# Side-chain replacements in a helical minibinder directed at a flavodoxin-like protein

The starting design was a 67-residue minibinder that lay with its first and third helices against a flavodoxin-like domain-containing protein from Pseudomonadota. All structures and binding outcomes described here were predicted computationally, not measured.

Target sequence: MKLAILVGTMTGTAQLCAQEIELALDGDGVQVETLMMDKLHPSVFARRERVYLICTSTYGQGDVPDNAKAFYQALCSERPGLGGVRYGVFGLGDRTYVETFNFGGKRFDDILSELGAERIGERYTHDASSGTLPEELAVEWARKWLEKVRERLSQPA

Starting design: QSERKRRKKRIINRFAKYFKKKAKKKGNPEMEEKIIKKFEAYFEKVEDDDIDIEAMFKFFEKLLEEL

Co-folded model of the target and the binder:
């Protein structure tokens, strides 16, 4: 199984979460690669044999992070067909932004599903105002998410 | 204070494991040793509360690109 973690971040916290997920999941028949969104174009999804994990923070009142803006805008403007793409979302946010909580992850979820990709499982929506450290919670979530990925991949197309 | 210190130690230990793994995948033992030395030098200068996660990743990812 191949997994690509696509990282959007302002201050490195989402990258730290992706590091923990890669350390936990890589090996044992799973190949994990972590890619920063500032280096990506929507053509990253051309490899249908990979499963994708969007690991992203939220900037300000609901924007994608600065390093994710070009990648996100290209998805919205070029609108490639993403049928057969499977993904999950690990999102960071802050509930003090009530109307836009975790919109960084939500924006990617919305555009990917609109373009035909299938989300596996629910979005993870971390709340910075809770005082919990997302890099400490990431591994448990990711292991449960991987179980859902394996279950989905065992089903007919 | 001791929670911040524990988090800092955990971040450093996990980061070291991650980048040693990446260096090993490059298959260059001389460069692996070079990365360990740079890692140690980088963290000798870090004060208890002064981890910049983004800067840390950028520095070592750039170093790995040179391998």
């Amino acid at each position: 199984m191949k997994l690509a973690i696509l990282v959007g971040t302002m201050t490195g916290t989402a990258q730290l979460c992706a590091q923990e997920i890669e350390l936990a999941l890589d090996g044992d028949g799973v190949q994990v690669e972590t890619l920063m969104m500032d280096k990506l174009h929507p053509s990253v999804f051309a490899r249908r044999e990979r499963v994708y994990l969007i690991c992203t923070s939220t900037y300000g009142q609901g924007d994608v992070p600065d390093n994710a803006k070009a990648f996100y805008q290209a998805l919205c403007s070029e609108r490639p067909g993403l049928g057969g793409v499977r993904y999950g979302v690990f999102g960071l946010g802050d509930r003090t932004y009530v109307e836009t909580f975790n919109f960084g992850g939500k924006r990617f979820d919305d555009i990917l599903s609109e373009l035909g990709a299938e989300r596996i499982g629910e979005r993870y929506t971390h709340d910075a105002s809770s005082g919990t450290l997302p890099e400490e919670l990431a591994v448990e979530w990711a292991r449960k998410w991987l179980e859902k990925v394996r279950e989905r991949l065992s089903q007919p197309a | 204070q001791s929670e911040r210190k524990r988090r800092k130690k955990r971040i450093i230990n996990r980061f070291a494991k991650y980048f040693k793994k990446k260096a090993k995948k490059k298959g260059n033992p001389e460069m692996e040793e070079k990365i360990i030395k740079k890692f140690e030098a980088y963290f000798e200068k870090v004060e208890d509360d002064d981890i910049d996660i983004e800067a840390m990743f950028k520095f070592f990812e750039k170093l790995l690109e040179e391998l």

Binder helix 1 presented basic residues to an acidic surface: Arg7 paired with target Glu135, Arg10 and Arg14 with Glu20, Lys22 with Glu22, and Lys21 and Lys25 with Asp26. Between them, binder Ile11 rested on target Leu16, and binder Tyr18 on target Gln19, Glu22 and Leu23. Helix 3 covered target Thr11, Gly12, Gln15, Leu16 and Gln19. Each mutant was compared with the parent sequence, meaning the best design up to that point. All replacements refer to the binder.

## Mutant 1

The combination p.Ile53Leu + p.Glu54Ala + p.Phe57Leu scored above the starting design and became the parent sequence. In helix 3, Leu53 lost its predecessor's contacts with target Gly12 and Leu16, while Ala54 stayed on target Thr11. Leu57 touched target Gly12, whereas phenylalanine had covered Gln15, Leu16 and Gln19. These sparser contacts did not explain the gain, and binder Glu61 now lay near the like-charged target Asp38.

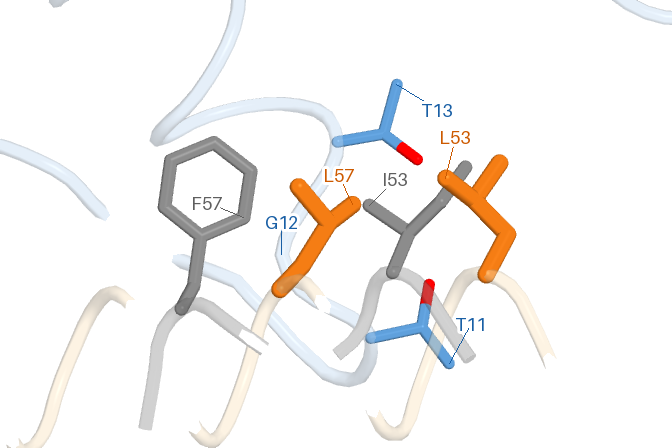
Replacements p.Phe57Leu and p.Ile53Leu near target Thr11, Gly12 and Thr13, with the old binder laid onto the new pose (old side chains gray, new ones orange, target residues blue). Here and below, any dashes link polar atoms that lie close in one sampled model; only those that persist from model to model count as bonds in the text.

## Mutant 2

Mutant p.Arg7Phe + p.Phe15Leu + p.Glu61Arg was strongly disfavored by the calculation. No reliable pose emerged. Binder Phe15 had only grazed the target, but phenylalanine at position 7 could not reproduce the salt bridge to target Glu135, one possible cause.

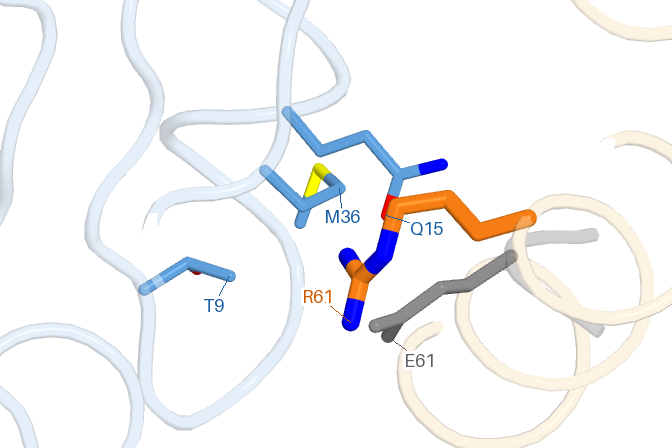
Replacement p.Glu61Arg near target Thr9, Gln15 and Met36, overlaid on the parent's pose.

## Mutant 3

With p.Gln1Gly + p.Glu61Met, predicted binding was improved, and both replacements were carried forward. Position 1 made no persistent contact in either form. Met61 packed against target Gly12 and Gln15, and binder Leu57 reached target Leu16. Exchanging a carboxylate near target Asp38 for a flexible, nonpolar chain plausibly relieved repulsion while adding packing.

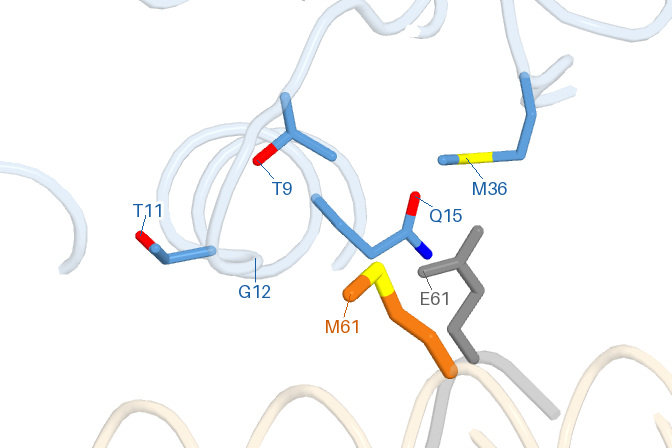
Replacement p.Glu61Met among target Thr9, Thr11, Gly12, Gln15 and Met36.

## Mutant 4

The set p.Lys25Arg + p.Lys38Leu + p.Leu64Phe scored far below the parent sequence. Yet Arg25 gained a salt bridge to target Asp26, and Phe64 spread over target Gln15, Thr34 and Met36, where leucine had barely reached Gln15. Binder position 38, in helix 2, remained away from the target. Binder Lys21 and Leu57 lost some contacts, but the interface did not clearly account for so large a decline.

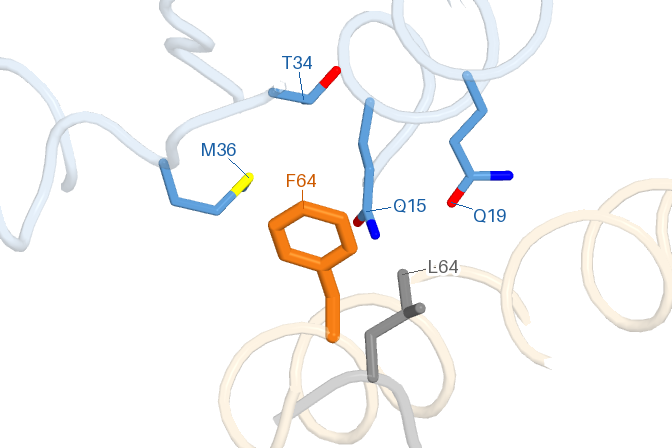
Replacement p.Leu64Phe beside target Gln15, Gln19, Thr34 and Met36.

## Mutant 5

Introducing p.Leu57Lys + p.Met61Thr + p.Leu64Val was predicted to be severely damaging. The complex could not be modelled with confidence. A charge at position 57 and shorter chains at 61 and 64 probably dismantled the nonpolar face that helix 3 had offered to target Gly12, Gln15 and Leu16.

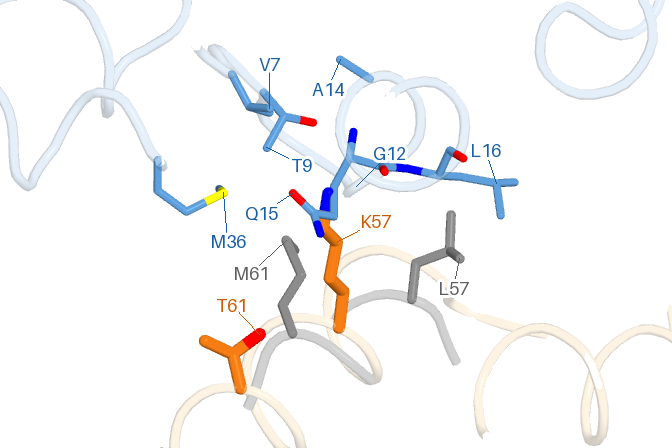
Replacements p.Leu57Lys and p.Met61Thr near target Gly12, Gln15 and Leu16, overlaid on the parent's pose.

## Mutant 6

Mutant p.Ile11Ser + p.Leu57Phe + p.Met61Asp was predicted to bind much more weakly. Phe57 recovered its original contacts, but Ser11 no longer reached target Leu16, and Asp61 left target Gly12 and only brushed Gln15. Both small polar residues gave up packing, and aspartate returned negative charge to a binder facing an acidic target.

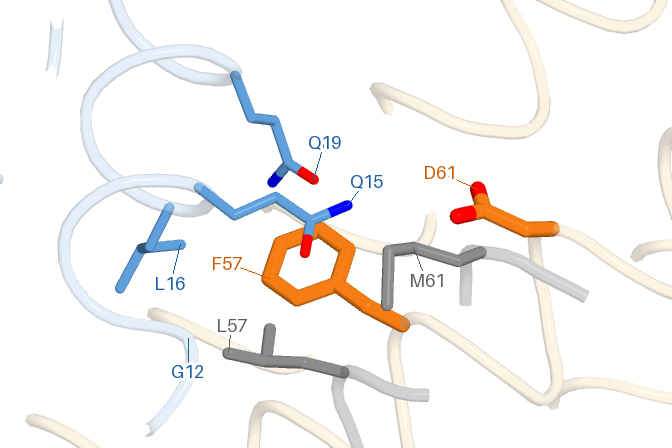
Replacements p.Leu57Phe and p.Met61Asp near target Gly12, Gln15, Leu16 and Gln19, with the old binder laid onto the new pose.

## Mutant 7

For p.Arg10Gly + p.Tyr18Asn + p.Met61Tyr, predicted binding was sharply reduced. The pose was uncertain. Binder Tyr18 had packed against three target residues and hydrogen-bonded to one of them, Glu22, a span that asparagine was unlikely to match. Glycine may also have destabilized helix 1, and tyrosine may have been too bulky at position 61.

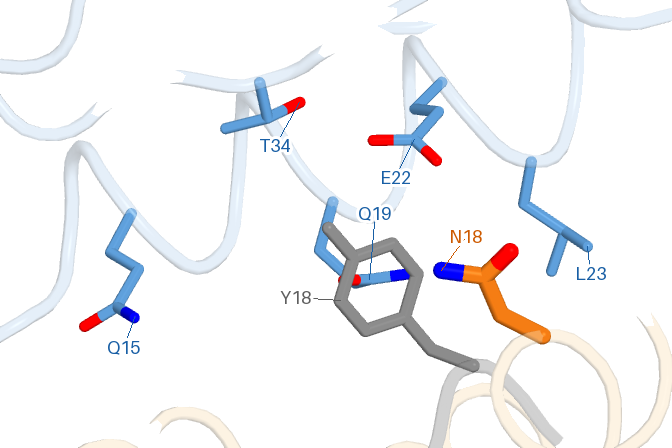
Replacement p.Tyr18Asn near target Gln19, Glu22 and Leu23.

## Mutant 8

The calculation heavily disfavored p.Arg7Tyr + p.Asn28Asp + p.Val46Ala. Tyr7 still packed on target Leu133, but offered Glu135 a neutral hydrogen bond in place of a salt bridge. Binder positions 28 and 46 lay outside the interface, so the cost may have come from lost charge pairing, effects on the binder's fold, or both.

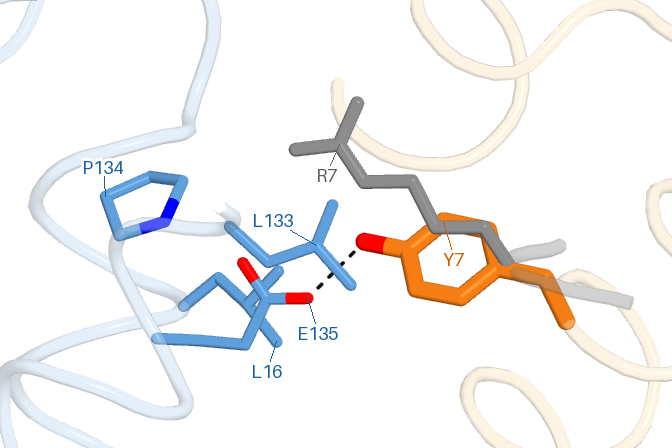
Replacement p.Arg7Tyr beside target Leu133, Pro134 and Glu135.

## Mutant 9

Mutant p.Arg7Phe + p.Tyr18Asn + p.Met61Asn scored well below the parent sequence. No dependable placement was found. The replacements removed the charge facing target Glu135, the ring over Leu23 and the nonpolar chain on Gly12 all at once, so their effects could not be separated.

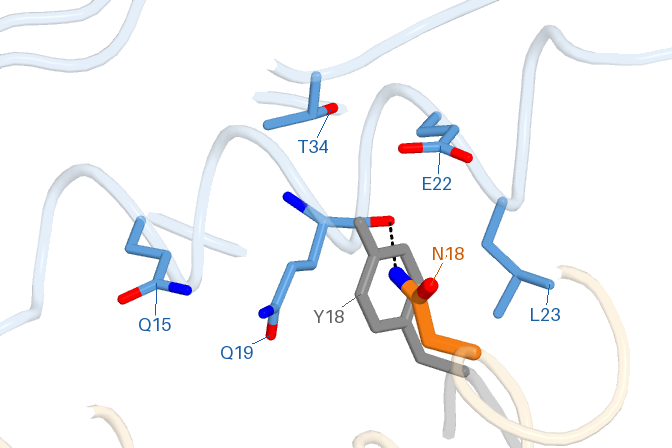
Replacement p.Tyr18Asn with target Gln15, Gln19, Glu22, Leu23 and Thr34.

## Mutant 10

The combination p.Phe15Gln + p.Lys25Arg + p.Leu64Phe was predicted to be advantageous and became the parent sequence. Binder Gln15 packed on target Leu16 and hydrogen-bonded to target Gln19, which phenylalanine had only skimmed. Arg25 and Phe64 repeated the contacts seen in mutant 4. Since the two mutants differed only at binder positions 15 and 38, the contrast arose from adding glutamine, keeping lysine, or both.

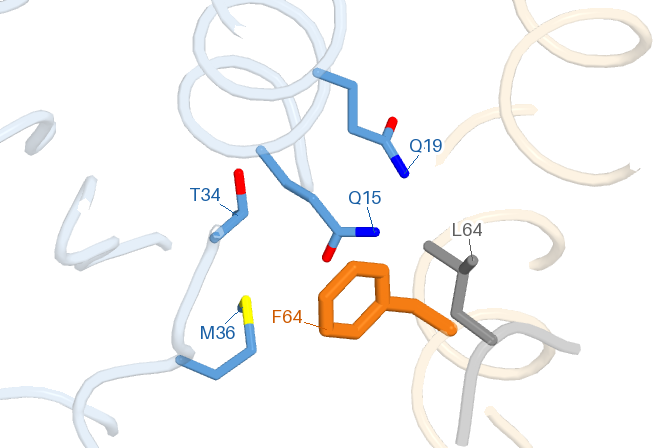
Replacement p.Leu64Phe with target Gln15, Gln19, Thr34 and Met36.

## Mutant 11

Predicted binding was essentially unchanged by p.Lys17Ile + p.Lys58Gln + p.Phe64Gln, and the parent sequence was retained. Ile17 made less contact with target Leu23, while Gln58 just reached target Met10 and Thr11. Gln64 lost target Thr34 but kept Gln15 and Met36 and hydrogen-bonded to Gln19, suggesting that this partly polar site did not require an aromatic ring.

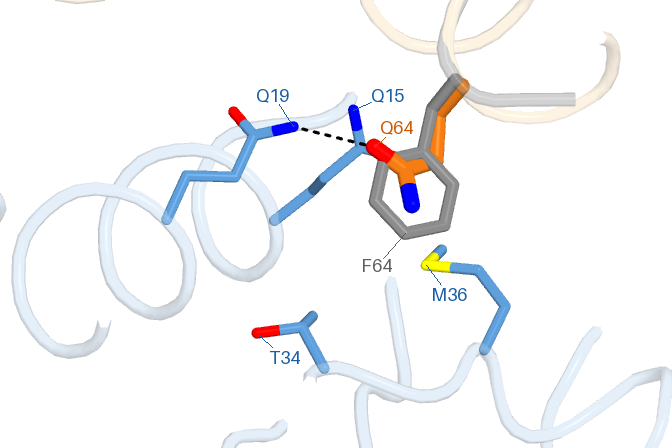
Replacement p.Phe64Gln beside target Gln15, Gln19, Thr34 and Met36.

## Mutant 12

Mutant p.Tyr18Ala + p.Arg25Asp + p.Met61Lys was predicted to bind far more weakly. The binder shifted on the target. Ala18 retained only target Leu23, Asp25 lost the salt bridge to the now like-charged target Asp26, and Lys61 left target Thr11, Gly12 and Gln15. Both helices had apparently lost anchoring points.

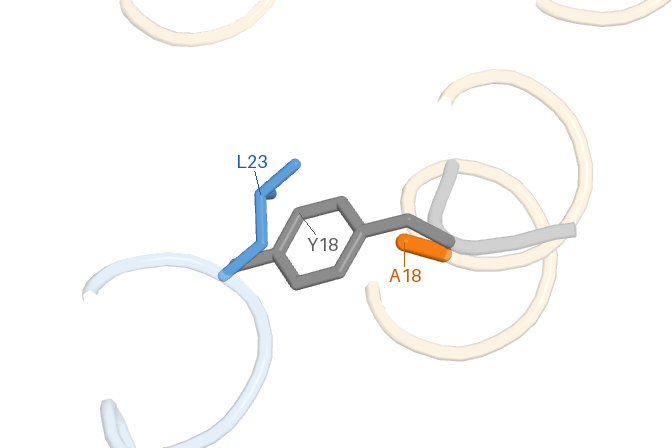
Replacement p.Tyr18Ala beside target Leu23, with the old binder laid onto the new pose.

## Mutant 13

The pair p.Leu57Asn + p.Met61Thr was predicted to be highly damaging. Both new residues hydrogen-bonded to target Gln15, and Asn57 also to target Gln19, but their packing on target Thr11, Gly12 and Leu16 disappeared. Exposed hydrogen bonds compete with water, and these seemed a poor exchange for buried nonpolar surface.

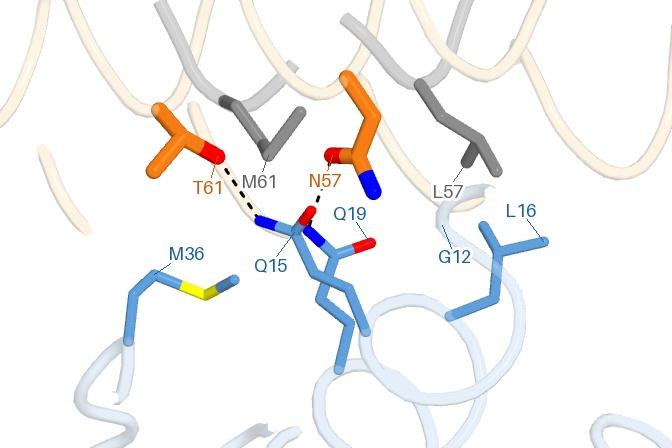
Replacements p.Leu57Asn and p.Met61Thr near target Gly12, Gln15, Leu16 and Gln19, with the old binder laid onto the new pose.

## Mutant 14

With p.Ile11Phe + p.Lys17Arg + p.Phe19Tyr, the design scored far below the parent sequence. Phe11 stayed on target Leu16, while Arg17 and Tyr19 touched the target only lightly. The pose moved, detaching binder Arg7 from target Leu133 and Glu135 and ending the packing of binder Arg14 on target Glu20. The larger ring at position 11 may have displaced helix 1.

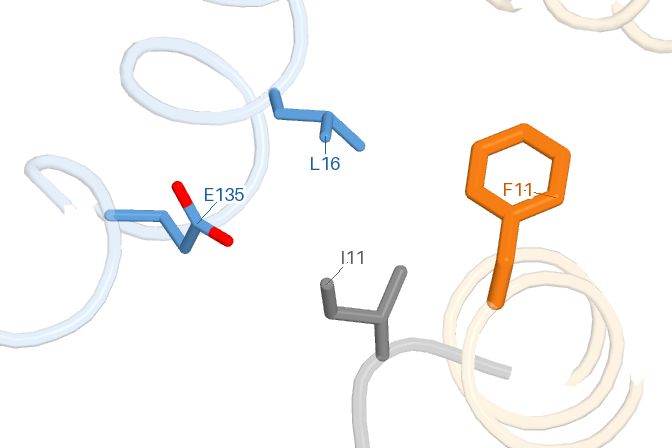
Replacement p.Ile11Phe near target Leu16 and Glu135.

## Mutant 15

Predicted binding was reduced by p.Phe19Val + p.Phe64His. Val19 lost a marginal contact with target Gln19. His64 hydrogen-bonded to that residue but left target Gln15, Thr34 and Met36. Because the tolerated Gln64 had kept two of these contacts, lost packing was a likelier cause than polarity, although valine may also have weakened the binder's fold.

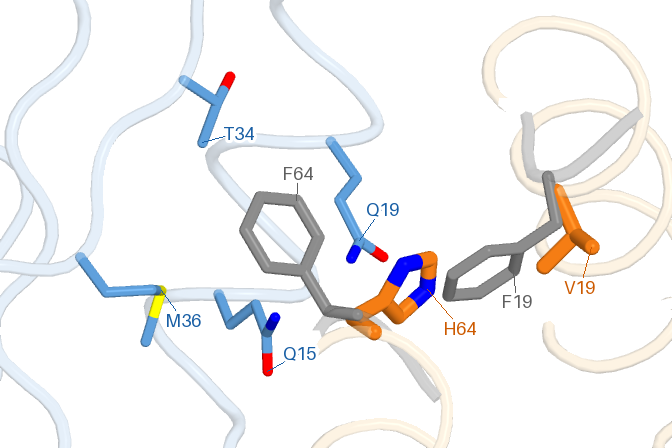
Replacements p.Phe64His and p.Phe19Val near target Gln15, Gln19, Thr34 and Met36.

## Mutant 16

Mutant p.Arg7Ala + p.Phe19Leu + p.Leu57Gln was markedly disfavored by the calculation. It yielded no trustworthy pose. Alanine could not pair with target Glu135, and glutamine put a polar group where leucine had covered target Gly12 and Leu16, either of which might have sufficed.

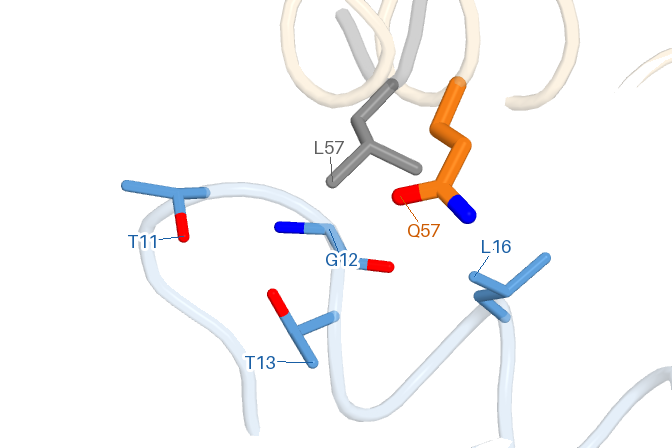
Replacement p.Leu57Gln near target Thr11, Gly12, Thr13 and Leu16, overlaid on the parent's pose.

## Mutant 17

The set p.Arg10Lys + p.Ile11Trp + p.Tyr18His scored much lower than the parent sequence. The binder's position was unresolved. Lysine preserved the charge that had faced target Glu136, so crowding of target Leu16 by tryptophan and the shorter reach of histidine toward target Glu22 were the more plausible causes.

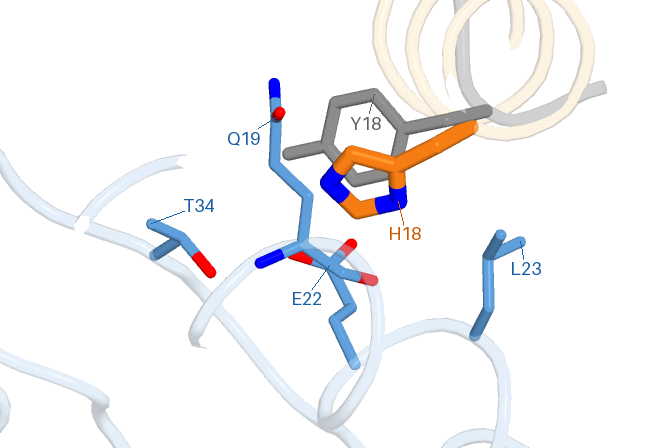
Replacement p.Tyr18His near target Gln19, Glu22 and Leu23, overlaid on the parent's pose.

## The resulting design and the preferences of the target

Mutant 10, which also carried the replacements of mutants 1 and 3, was the best design overall. It scored far above the starting design, and its interface was predicted with confidence.

Final design: GSERKRRKKRIINRQAKYFKKKAKRKGNPEMEEKIIKKFEAYFEKVEDDDIDLAAMLKFFMKLFEEL

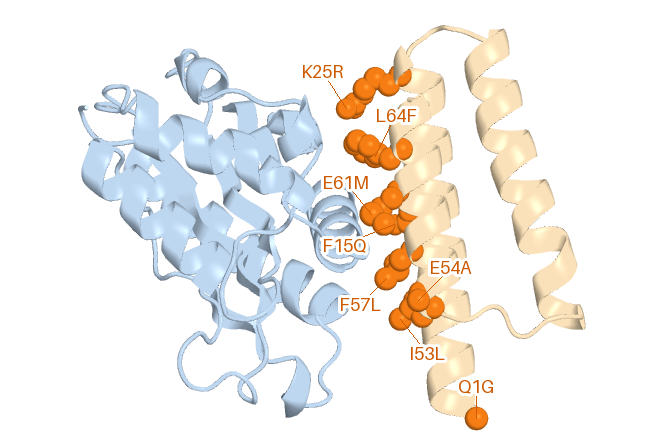
The final complex, with the target in pale blue, the binder in pale orange and side chains differing from the start as orange spheres.

Because replacements were made in groups, the preferences at individual positions remained inferences. On binder helix 1, the predictions favored long basic side chains opposite the target's acids: Arg7 at Glu135, Arg10 at Glu136, Arg14 at Glu20, Lys22 at Glu22, and Lys21 and Arg25 at Asp26. Between these, they favored a medium aliphatic residue at position 11 on target Leu16, glutamine at 15 bonding to target Gln19, and tyrosine at 18 across target Gln19, Glu22 and Leu23.

On helix 3, they favored leucine at 57 and methionine at 61 as nonpolar cover for target Thr11, Gly12, Gln15 and Leu16. Position 64 accepted phenylalanine or glutamine, both of which reached target Gln15 and Met36. The predictions argued against removing the charge at 7, placing an acid at 25, shrinking or enlarging residue 11, replacing Tyr18 with smaller residues, and putting polar or charged side chains at 57 and 61, even where these formed new hydrogen bonds.